# Minibinder mutations against a peptidyl-prolyl cis-trans isomerase

The target was a peptidyl-prolyl cis-trans isomerase from Gammaproteobacteria.

Target sequence: MNIKYPALILCAILAQSPLTATAFTHTPTHSTTSGLTYRIIQDGHGKKPALHDEVEILFTSYNAKGEVLEGTLNGVPVILPVSEMFTGLKESLLLMPVGATYEFDIPTHLGYQEEGKSGRQAAKYRIELLRINP

Starting binder sequence: MFMNSIVLRHHLFKIKKKAKRKLENGEAKSEEEREDFEKIVELIDKLFKLMKKEASEEVEKEFEKAFEEMMELIEKVGFDEEEENLMKLA

Modelled complex:
């Protein structure tokens, strides 16, 4: 297929404003053996959560169309038990050091269950990890 | 029901911790209330388990039943703020 519609790619590749070009070139995509992919928006230097930890996070979740589904939009963090998250989100939280902001793309086989739909659903999250066991 | 909500999981976790703290601190006003706190913890653990299962009509019905029972108990024990927070998500 041609690249007639990659205005976003064109902006990332051809729109050479310092801010746009810098953001594109500084956010490589990482992947895990499970197929989870992520980008490091801001790295952290702290510990990573373990399976039975609680985490305090700020987050935004997105549907497949890129629309916001839910999030900590008022800036008030949520506290979650890592072990109670669905597979892809659990793996995501285990990867992050405290202080990091990552953006995750969770493929369908690691995805969540949604009422009224067959099969698992892919997911996208932006997560800032604030504390472990607060 | 919104079984995939992270905010729901947050509120369920907070309720579980509150009920467990009430039990640990001996704050139940009666044996009945102590049993209610224990049941709340049990129901929330069941809800988390159901949230991890493959979607099905049976799982959704079981979730709805456990959720309704939990909602009745948190109202009974006076977890008013927690009840309000969950109602806002529905």
């Amino acid at each position: 297929m041609n690249i007639k519609y990659p205005a976003l790619i064109l902006c990332a590749i051809l729109a050479q404003s310092p801010l746009t070009a810098t953001a594109f070139t500084h956010t490589p995509t990482h992947s895990t053996t499970s197929g989870l992919t992520y980008r490091i928006i801001q790295d952290g230097h702290g510990k990573k959560p373990a399976l039975h930890d609680e985490v305090e996070i700020l987050f935004t979740s997105y549907n497949a169309k890129g629309e916001v589904l839910e999030g900590t939009l008022n800036g008030v963090p949520v506290i979650l038990p890592v072990s109670e998250m669905f597979t892809g989100l659990k793996e995501s939280l285990l990867l992050m050091p405290v202080g990091a902001t990552y953006e995750f793309d969770i493929p369908t086989h690691l995805g969540y269950q949604e009422e009224g739909k067959s099969g698992r659903q892919a997911a996208k999250y932006r997560i800032e990890l604030l504390r472990i066991n607060p | 029901m919104f079984m995939n909500s992270i905010v729901l999981r947050h509120h369920l976790f907070k309720i579980k911790k509150k009920a467990k703290r009430k039990l640990e601190n001996g704050e139940a006003k009666s044996e009945e209330e102590r049993e209610d706190f224990e049941k709340i913890v049990e129901l929330i653990d069941k809800l988390f388990k159901l949230m991890k299962k493959e979607a099905s009509e049976e799982v959704e019905k079981e979730f709805e039943k456990a959720f309704e029972e939990m909602m009745e108990l948190i109202e009974k024990v006076g977890f008013d703020e927690e009840e309000e927070n969950l109602m806002k998500l529905a």

All structures and outcomes below are computed predictions, plausible but untested by experiment.

## Round 1

Isoleucine in place of the binder's Phe13, histidine in place of Lys17 and asparagine in place of Phe48 were predicted to weaken binding greatly. In the first helix, Phe13 had packed against target Glu54, Ile79, Leu80 and Pro81, and Lys17 had formed a salt bridge with that glutamate. Phe48, in the second helix, had rested on target Glu84. The mutant could not be placed reliably, so the damage could not be traced to any one mutation.

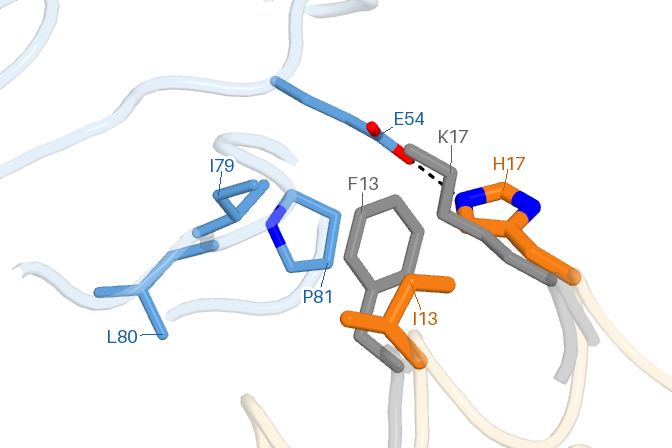
Isoleucine at binder position 13 and histidine at 17 near target Glu54, Ile79, Leu80 and Pro81, with old side chains gray, new ones orange and target residues blue. Here and below, any dashes link polar atoms that lie close in one sampled model; some don't hold up in repeat predictions, and the text doesn't count them.

## Round 2

Arginine in place of Glu60, in the binder's third helix, was predicted to be neutral. It kept the packing against target Glu115 and added a salt bridge, but binder Phe2 and Met3 lost their backbone hydrogen bonds to that residue, perhaps cancelling the gain. The starting design remained the parent sequence.

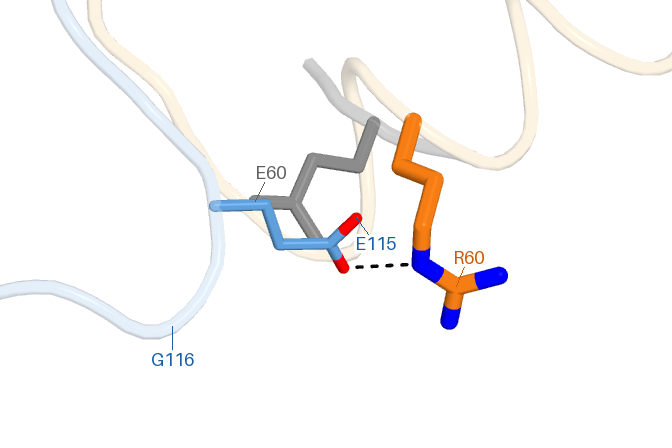
Arginine in place of binder Glu60, with target Glu115 and Gly116.

## Round 3

With arginine in place of Asn4, in the amino-terminal loop, the binder was about as likely to bind, by the model. Arg4 still lay against target Tyr112 and added hydrogen bonds involving that residue and the backbone of Ala122. Binder Phe2 and Met3 again let go of target Glu115, and the mutation was not kept.

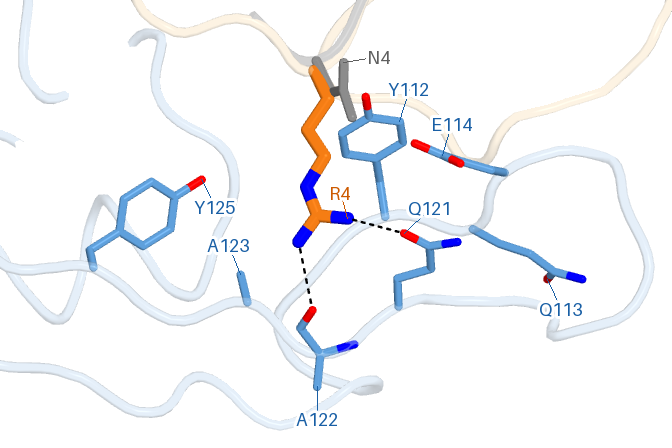
Arginine in place of binder Asn4, with target Tyr112, Ala122 and their neighbors.

## Round 4

Asparagine in place of Phe13 and arginine in place of Lys17 made a much poorer predicted binder. The pose shifted: Asn13 found no stable partner, Arg17 paired with target Glu84 instead of Glu54, and backbone hydrogen bonds to target Gln113 and Glu115 disappeared. Losing the ring's packing and the original salt bridge together probably left this stretch of helix poorly anchored.

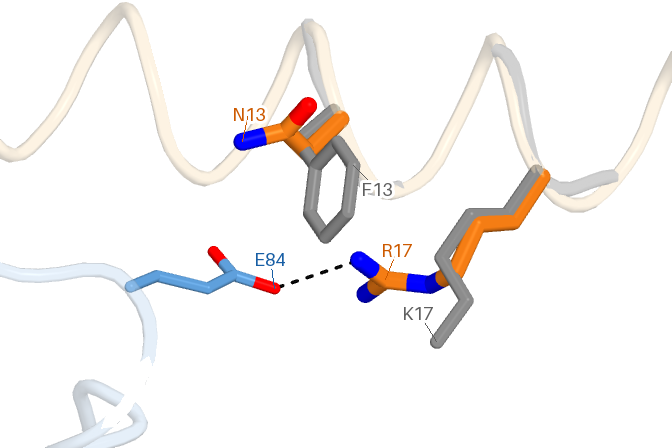
Asparagine at binder position 13 and arginine at 17 with target Glu84, the old binder overlaid on the new pose.

## Round 5

Glutamate in place of Phe2 and leucine in place of Ala55 left predicted affinity essentially unchanged. Leu55, in the loop after the second helix, kept its backbone hydrogen bond to target Gln113 and packed along Gln113, Glu114 and Glu115. Glu2, however, gave up a bond to target Glu115 and brought its negative charge close to Glu114. The effects may have offset each other, and neither mutation was retained.

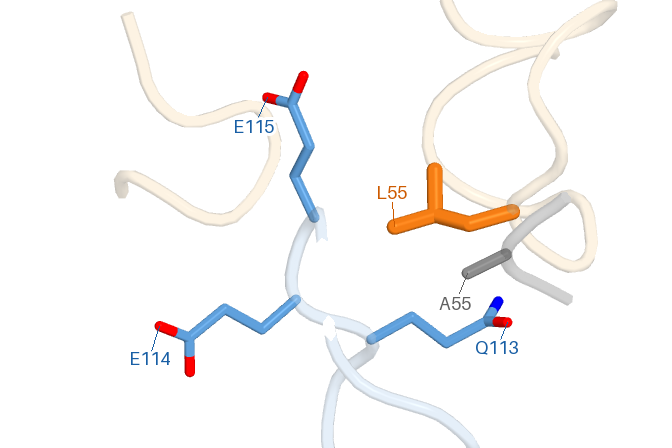
Leucine in place of binder Ala55, with target Gln113, Glu114 and Glu115.

## Round 6

Histidine in place of Lys52 and asparagine in place of Ala55 were together predicted to be neutral. Position 52, in the second helix, traded its salt bridge with target Glu84 for packing and a hydrogen bond to that residue's backbone. Asn55 kept the bond to target Gln113 and added one to the backbone of Glu114. These polar contacts apparently served about as well as the old ones, and the parent sequence stood.

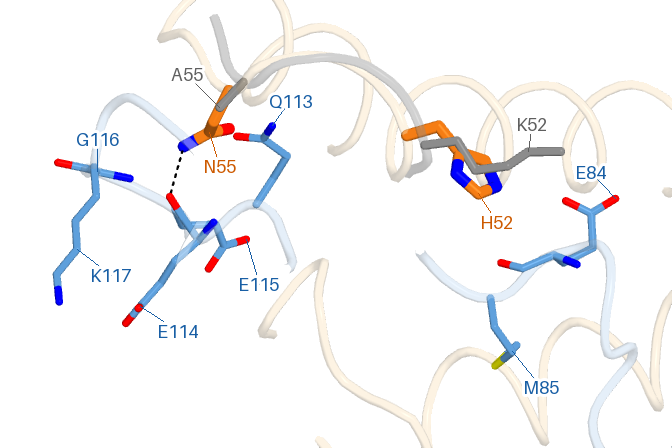
Histidine at binder position 52 and asparagine at 55, with target Glu84, Gln113 and Glu114.

## Round 7

Glutamine in place of Met3 and alanine in place of Ile6 were expected to reduce affinity sharply. Ile6, early in the first helix, had occupied a hydrophobic pocket formed by target Phe59, Leu80, Leu89 and Tyr125, of which alanine reached only Phe59 and Leu80. Gln3 lost hold of target Glu115, and the pose moved. The underfilled pocket was the likelier culprit, since Met3's contacts had vanished without net cost in earlier rounds.

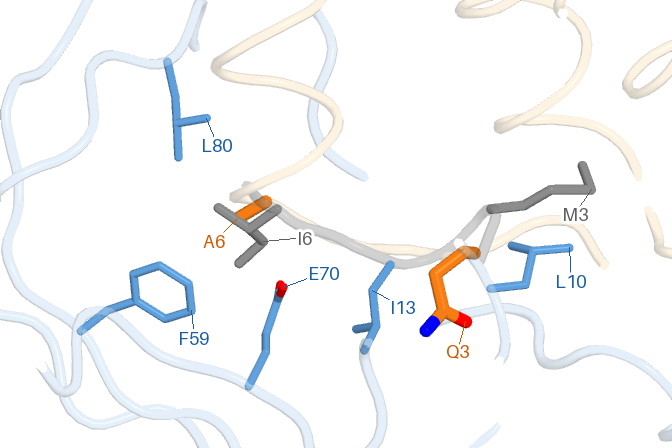
Alanine at binder position 6 and glutamine at 3, with target Phe59, Glu70 and Leu80 among the residues drawn and the old binder overlaid on the new pose.

## Round 8

Leucine in place of Ile6 and isoleucine in place of Val7 were predicted to strengthen binding. Leu6 touched the same pocket residues and kept the backbone hydrogen bond to target Glu70, while Ile7 stayed on Phe59 but lost its own bond to Glu70. The contacts alone did not explain the gain, although leucine's different branching or the extra carbon at position 7 may have improved the hydrophobic fit. This became the parent sequence.

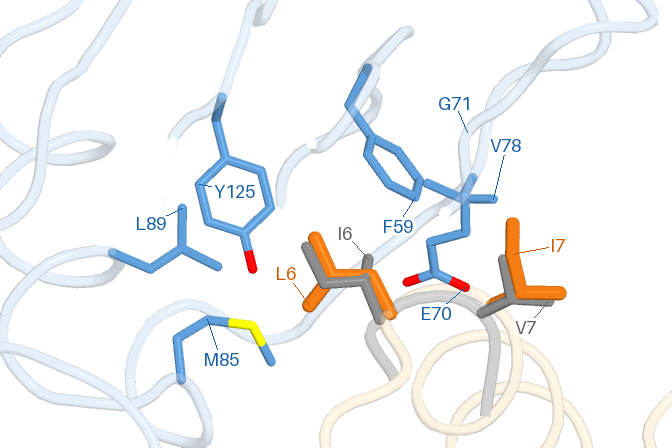
Leucine at binder position 6 and isoleucine at 7, with target Phe59, Glu70, Leu89 and Tyr125.

## Round 9

Glutamate in place of Phe2 and tyrosine in place of Phe13 left the design less likely to bind, by the model. Tyr13 preserved the packing on target Glu54, Ile79 and Pro81 and added a hydrogen bond to Glu54. Glu2 replaced a glancing contact with target Glu115 by an approach to the like-charged Glu114. Repulsion or the cost of accommodating the hydroxyl could have been responsible, but the round did not separate them.

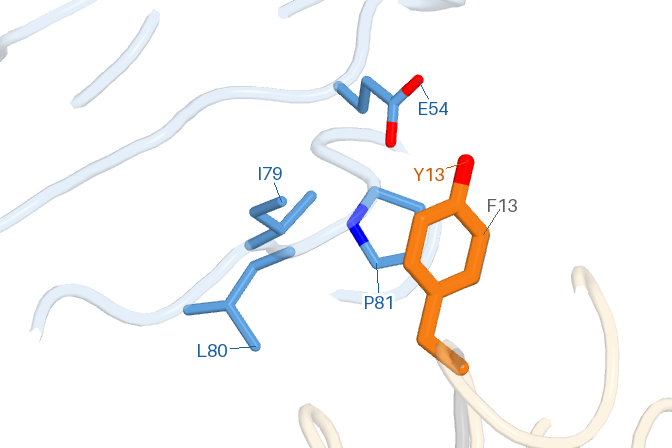
Tyrosine in place of binder Phe13, with target Glu54, Ile79, Leu80 and Pro81.

## Round 10

Arginine in place of Lys17, lysine in place of the binder's own Glu54 and arginine in place of Glu60 were predicted to be deleterious. Arg17 kept the salt bridge with target Glu54, and Lys54 still packed on target Gln113. Arg60 gained a salt bridge with target Glu115 but lost a hydrogen bond to the backbone of Gly116. So little changed that the contacts offered no clear explanation.

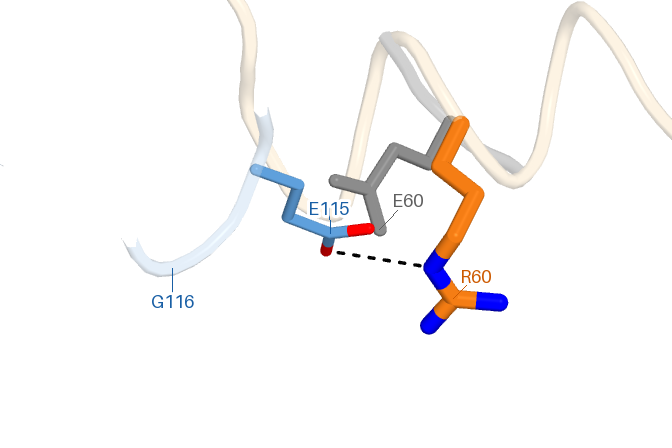
Arginine at binder position 60, with target Glu115 and Gly116.

## Round 11

Alanine in place of Arg9, in the first helix, was expected to enhance affinity. Arginine had packed on target Met85, whereas alanine only grazed Leu80 and Met85, and binder Asp45 now sat near the like-charged target Glu84. None of this accounted for the benefit. Possibly a long, charged side chain was costly beside this hydrophobic patch, or alanine steadied the helix. Ala9 joined the parent sequence.

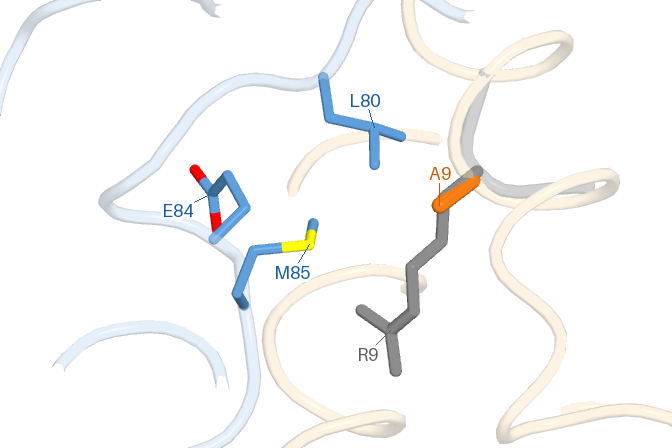
Alanine in place of binder Arg9, with target Leu80, Glu84 and Met85.

## Round 12

Leucine in place of Phe13, alanine in place of Phe48 and tyrosine in place of binder Glu54 gave a poorer predicted binder. Leu13 kept the ring's partners, and Tyr54 extended its loop's packing from target Gln113 to Gly119. Ala48, though, scarcely reached target Glu84, on which phenylalanine had packed. That was the most visible loss, although its effect was not isolated.

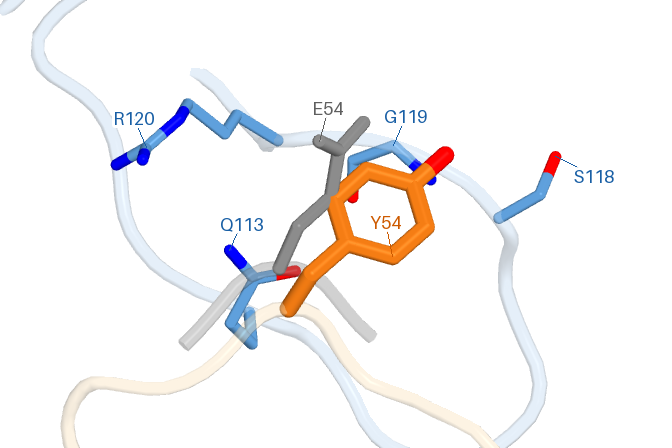
Tyrosine in place of binder Glu54, with target Gln113, Ser118, Gly119 and Arg120.

## Round 13

Leucine in place of Met1 and arginine in place of Asn4 made no real difference to predicted binding and were not kept. Position 1 only brushed target Glu115 either way, while Arg4 stayed on target Tyr112 and added a hydrogen bond to Gln121. Such bonds from a loop may gain little because they compete with water.

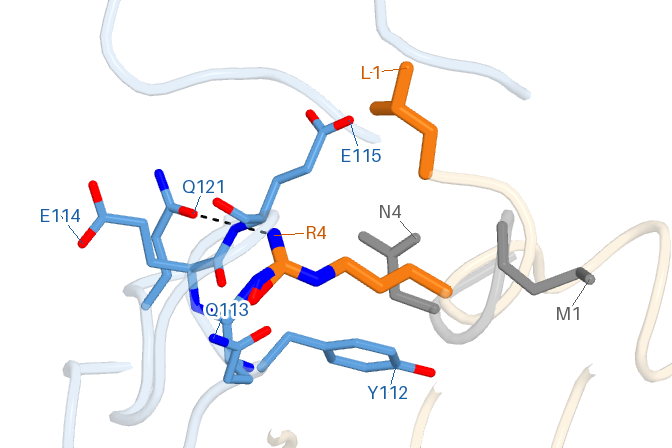
Leucine at binder position 1 and arginine at 4, with target Tyr112, Glu115 and Gln121.

## Round 14

The model rated serine in place of His10 with histidine in place of Ala55 as neutral. Ser10, in the first helix, lost histidine's hydrogen bond to the backbone of target Ile79 and packed on Val78 and Leu80 rather than Val78 and Ile79. His55 spread onto target Glu114 and Glu115 and bonded to the backbone of Gly116, possibly compensating. The parent sequence was unchanged.

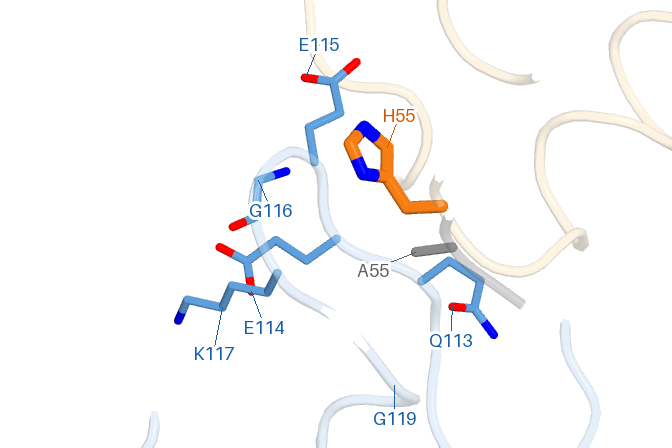
Histidine in place of binder Ala55, with target Gln113, Glu114, Glu115 and Gly116.

## Round 15

Asparagine in place of Phe13, arginine in place of Lys52 and lysine in place of Ala55 were predicted to be beneficial. In a shifted pose, Asn13 hydrogen-bonded to target Glu54 and packed on Pro81. Arg52 kept the salt bridge with target Glu84, bonded to its backbone, packed on Met85 and Phe86, and made a main-chain hydrogen bond with Gln113. Lys55 left target Gln113 and barely reached Tyr112. Elsewhere, binder Ile7 regained its bond to target Glu70, and binder Lys16 paired with Glu84.

Arginine's reach and broad guanidinium group plausibly suited this mixed acidic and hydrophobic surface, though no single mutation could be credited. Asn13 had fared very differently alongside Arg17 in round 4, suggesting that its effect depended on context. All three mutations entered the parent sequence.

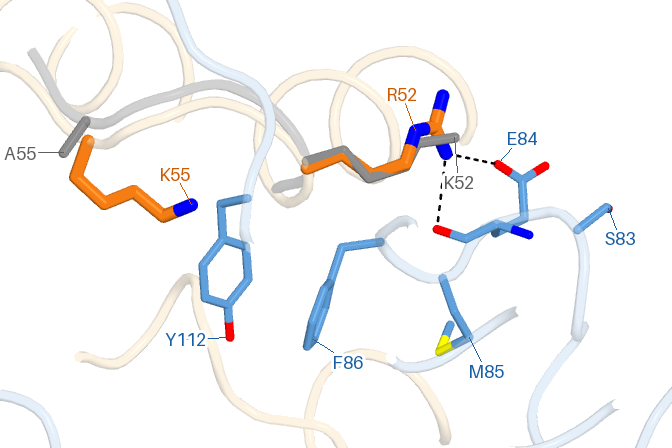
Arginine at binder position 52 and lysine at 55 with target Glu84, Met85, Phe86 and Tyr112, the old binder overlaid on the new pose.

## Round 16

With tyrosine in place of Leu6, methionine in place of Lys55 and histidine in place of Phe67, the design was far less likely to bind, by the model. Tyr6 lost target Tyr125 and reached toward Met85 and Phe86, bonding to the latter's backbone. The pose shifted, separating binder Ile7 from target Glu70 and binder Lys16 from Glu84. Met55 packed on target Gln113 and Glu115, while position 67, in the third helix, remained outside the interface. Tyrosine was probably too bulky for the pocket, although His67 could also have disturbed the fold.

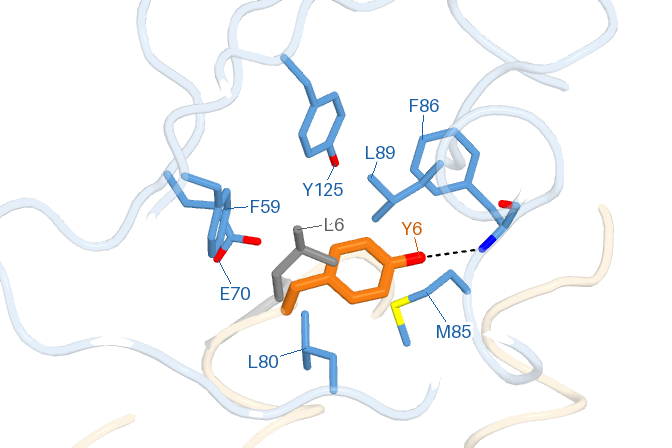
Tyrosine in place of binder Leu6, with target Phe59, Leu80, Met85, Phe86, Leu89 and Tyr125.

## Round 17

Asparagine in place of Phe2, histidine in place of Asn13 and valine in place of Met71 were expected to leave affinity about the same, and were not adopted. His13 kept the hydrogen bond to target Glu54 and added packing on Ile79, Asn2 gained a backbone bond to target Glu115, and position 71 stayed clear of the target. The pose shifted and binder Arg52 lost its main-chain bond with target Gln113, perhaps balancing the gains.

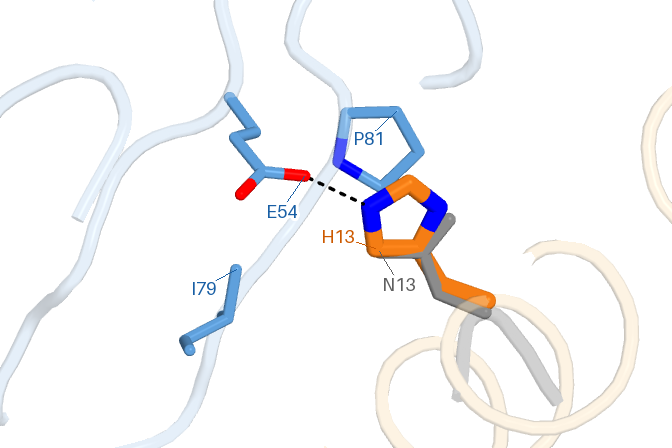
Histidine in place of binder Asn13, with target Glu54, Ile79 and Pro81.

## Round 18

Arginine in place of Asn4 and methionine in place of Lys53 were predicted to be neutral, leaving the parent sequence in place. Arg4 stayed on target Tyr112 and bonded to the backbone of Gln113, while binder Arg52 lost its bond there, an apparently even exchange. Position 53, in a loop, was peripheral with either side chain.

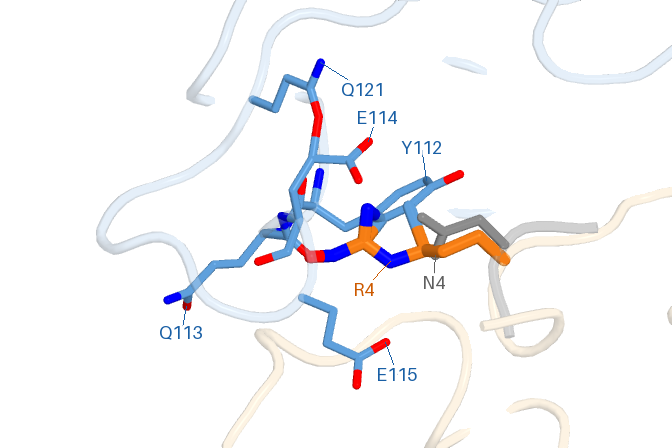
Arginine in place of binder Asn4, with target Tyr112, Gln113 and Gln121.

## The final design and what the target favors

The best design came from round 15 and carried Leu6, Ile7, Ala9, Asn13, Arg52 and Lys55. It was a far better predicted binder than the start, with a confidently modelled interface.

Final binder sequence: MFMNSLILAHHLNKIKKKAKRKLENGEAKSEEEREDFEKIVELIDKLFKLMRKEKSEEVEKEFEKAFEEMMELIEKVGFDEEEENLMKLA

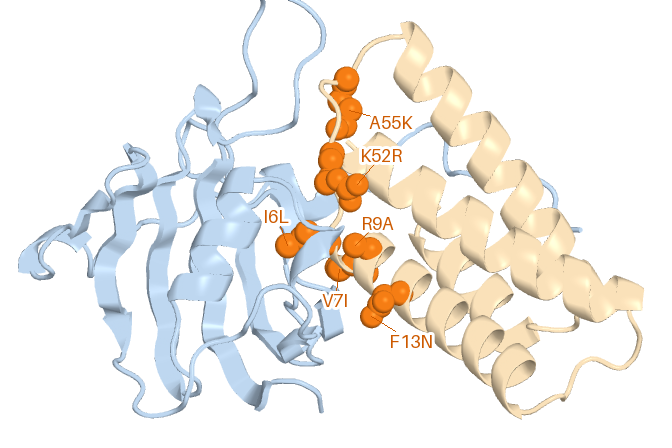
The final complex, with the target pale blue, the binder pale orange and side chains that differ from the start shown as orange spheres.

The predictions favored a medium-sized aliphatic residue at binder position 6, filling the pocket of target Phe59, Leu80, Leu89 and Tyr125. Leucine did best, paired with Ile7 against target Phe59, and both backbones bonded to Glu70. Alanine was preferred to arginine at position 9. His10 packed on the target strand at Val78 and Ile79, though serine was tolerated alongside His55.

Around this core, the predictions favored polar partners for the target's glutamates. Binder Lys17 and either asparagine or histidine at 13 met target Glu54 in the later designs, while Lys16, Phe48 and Arg52 gathered around target Glu84, with the arginine also covering Met85 and Phe86.

The changes to avoid, by the model, were a very small or bulky aromatic residue at position 6, replacement of Lys17 and shrinkage of Phe48, although each was tested only alongside other mutations. Extra contacts from binder positions 4, 55 and 60 to the target loop around Tyr112 to Glu115 brought no evident gain in predicted affinity.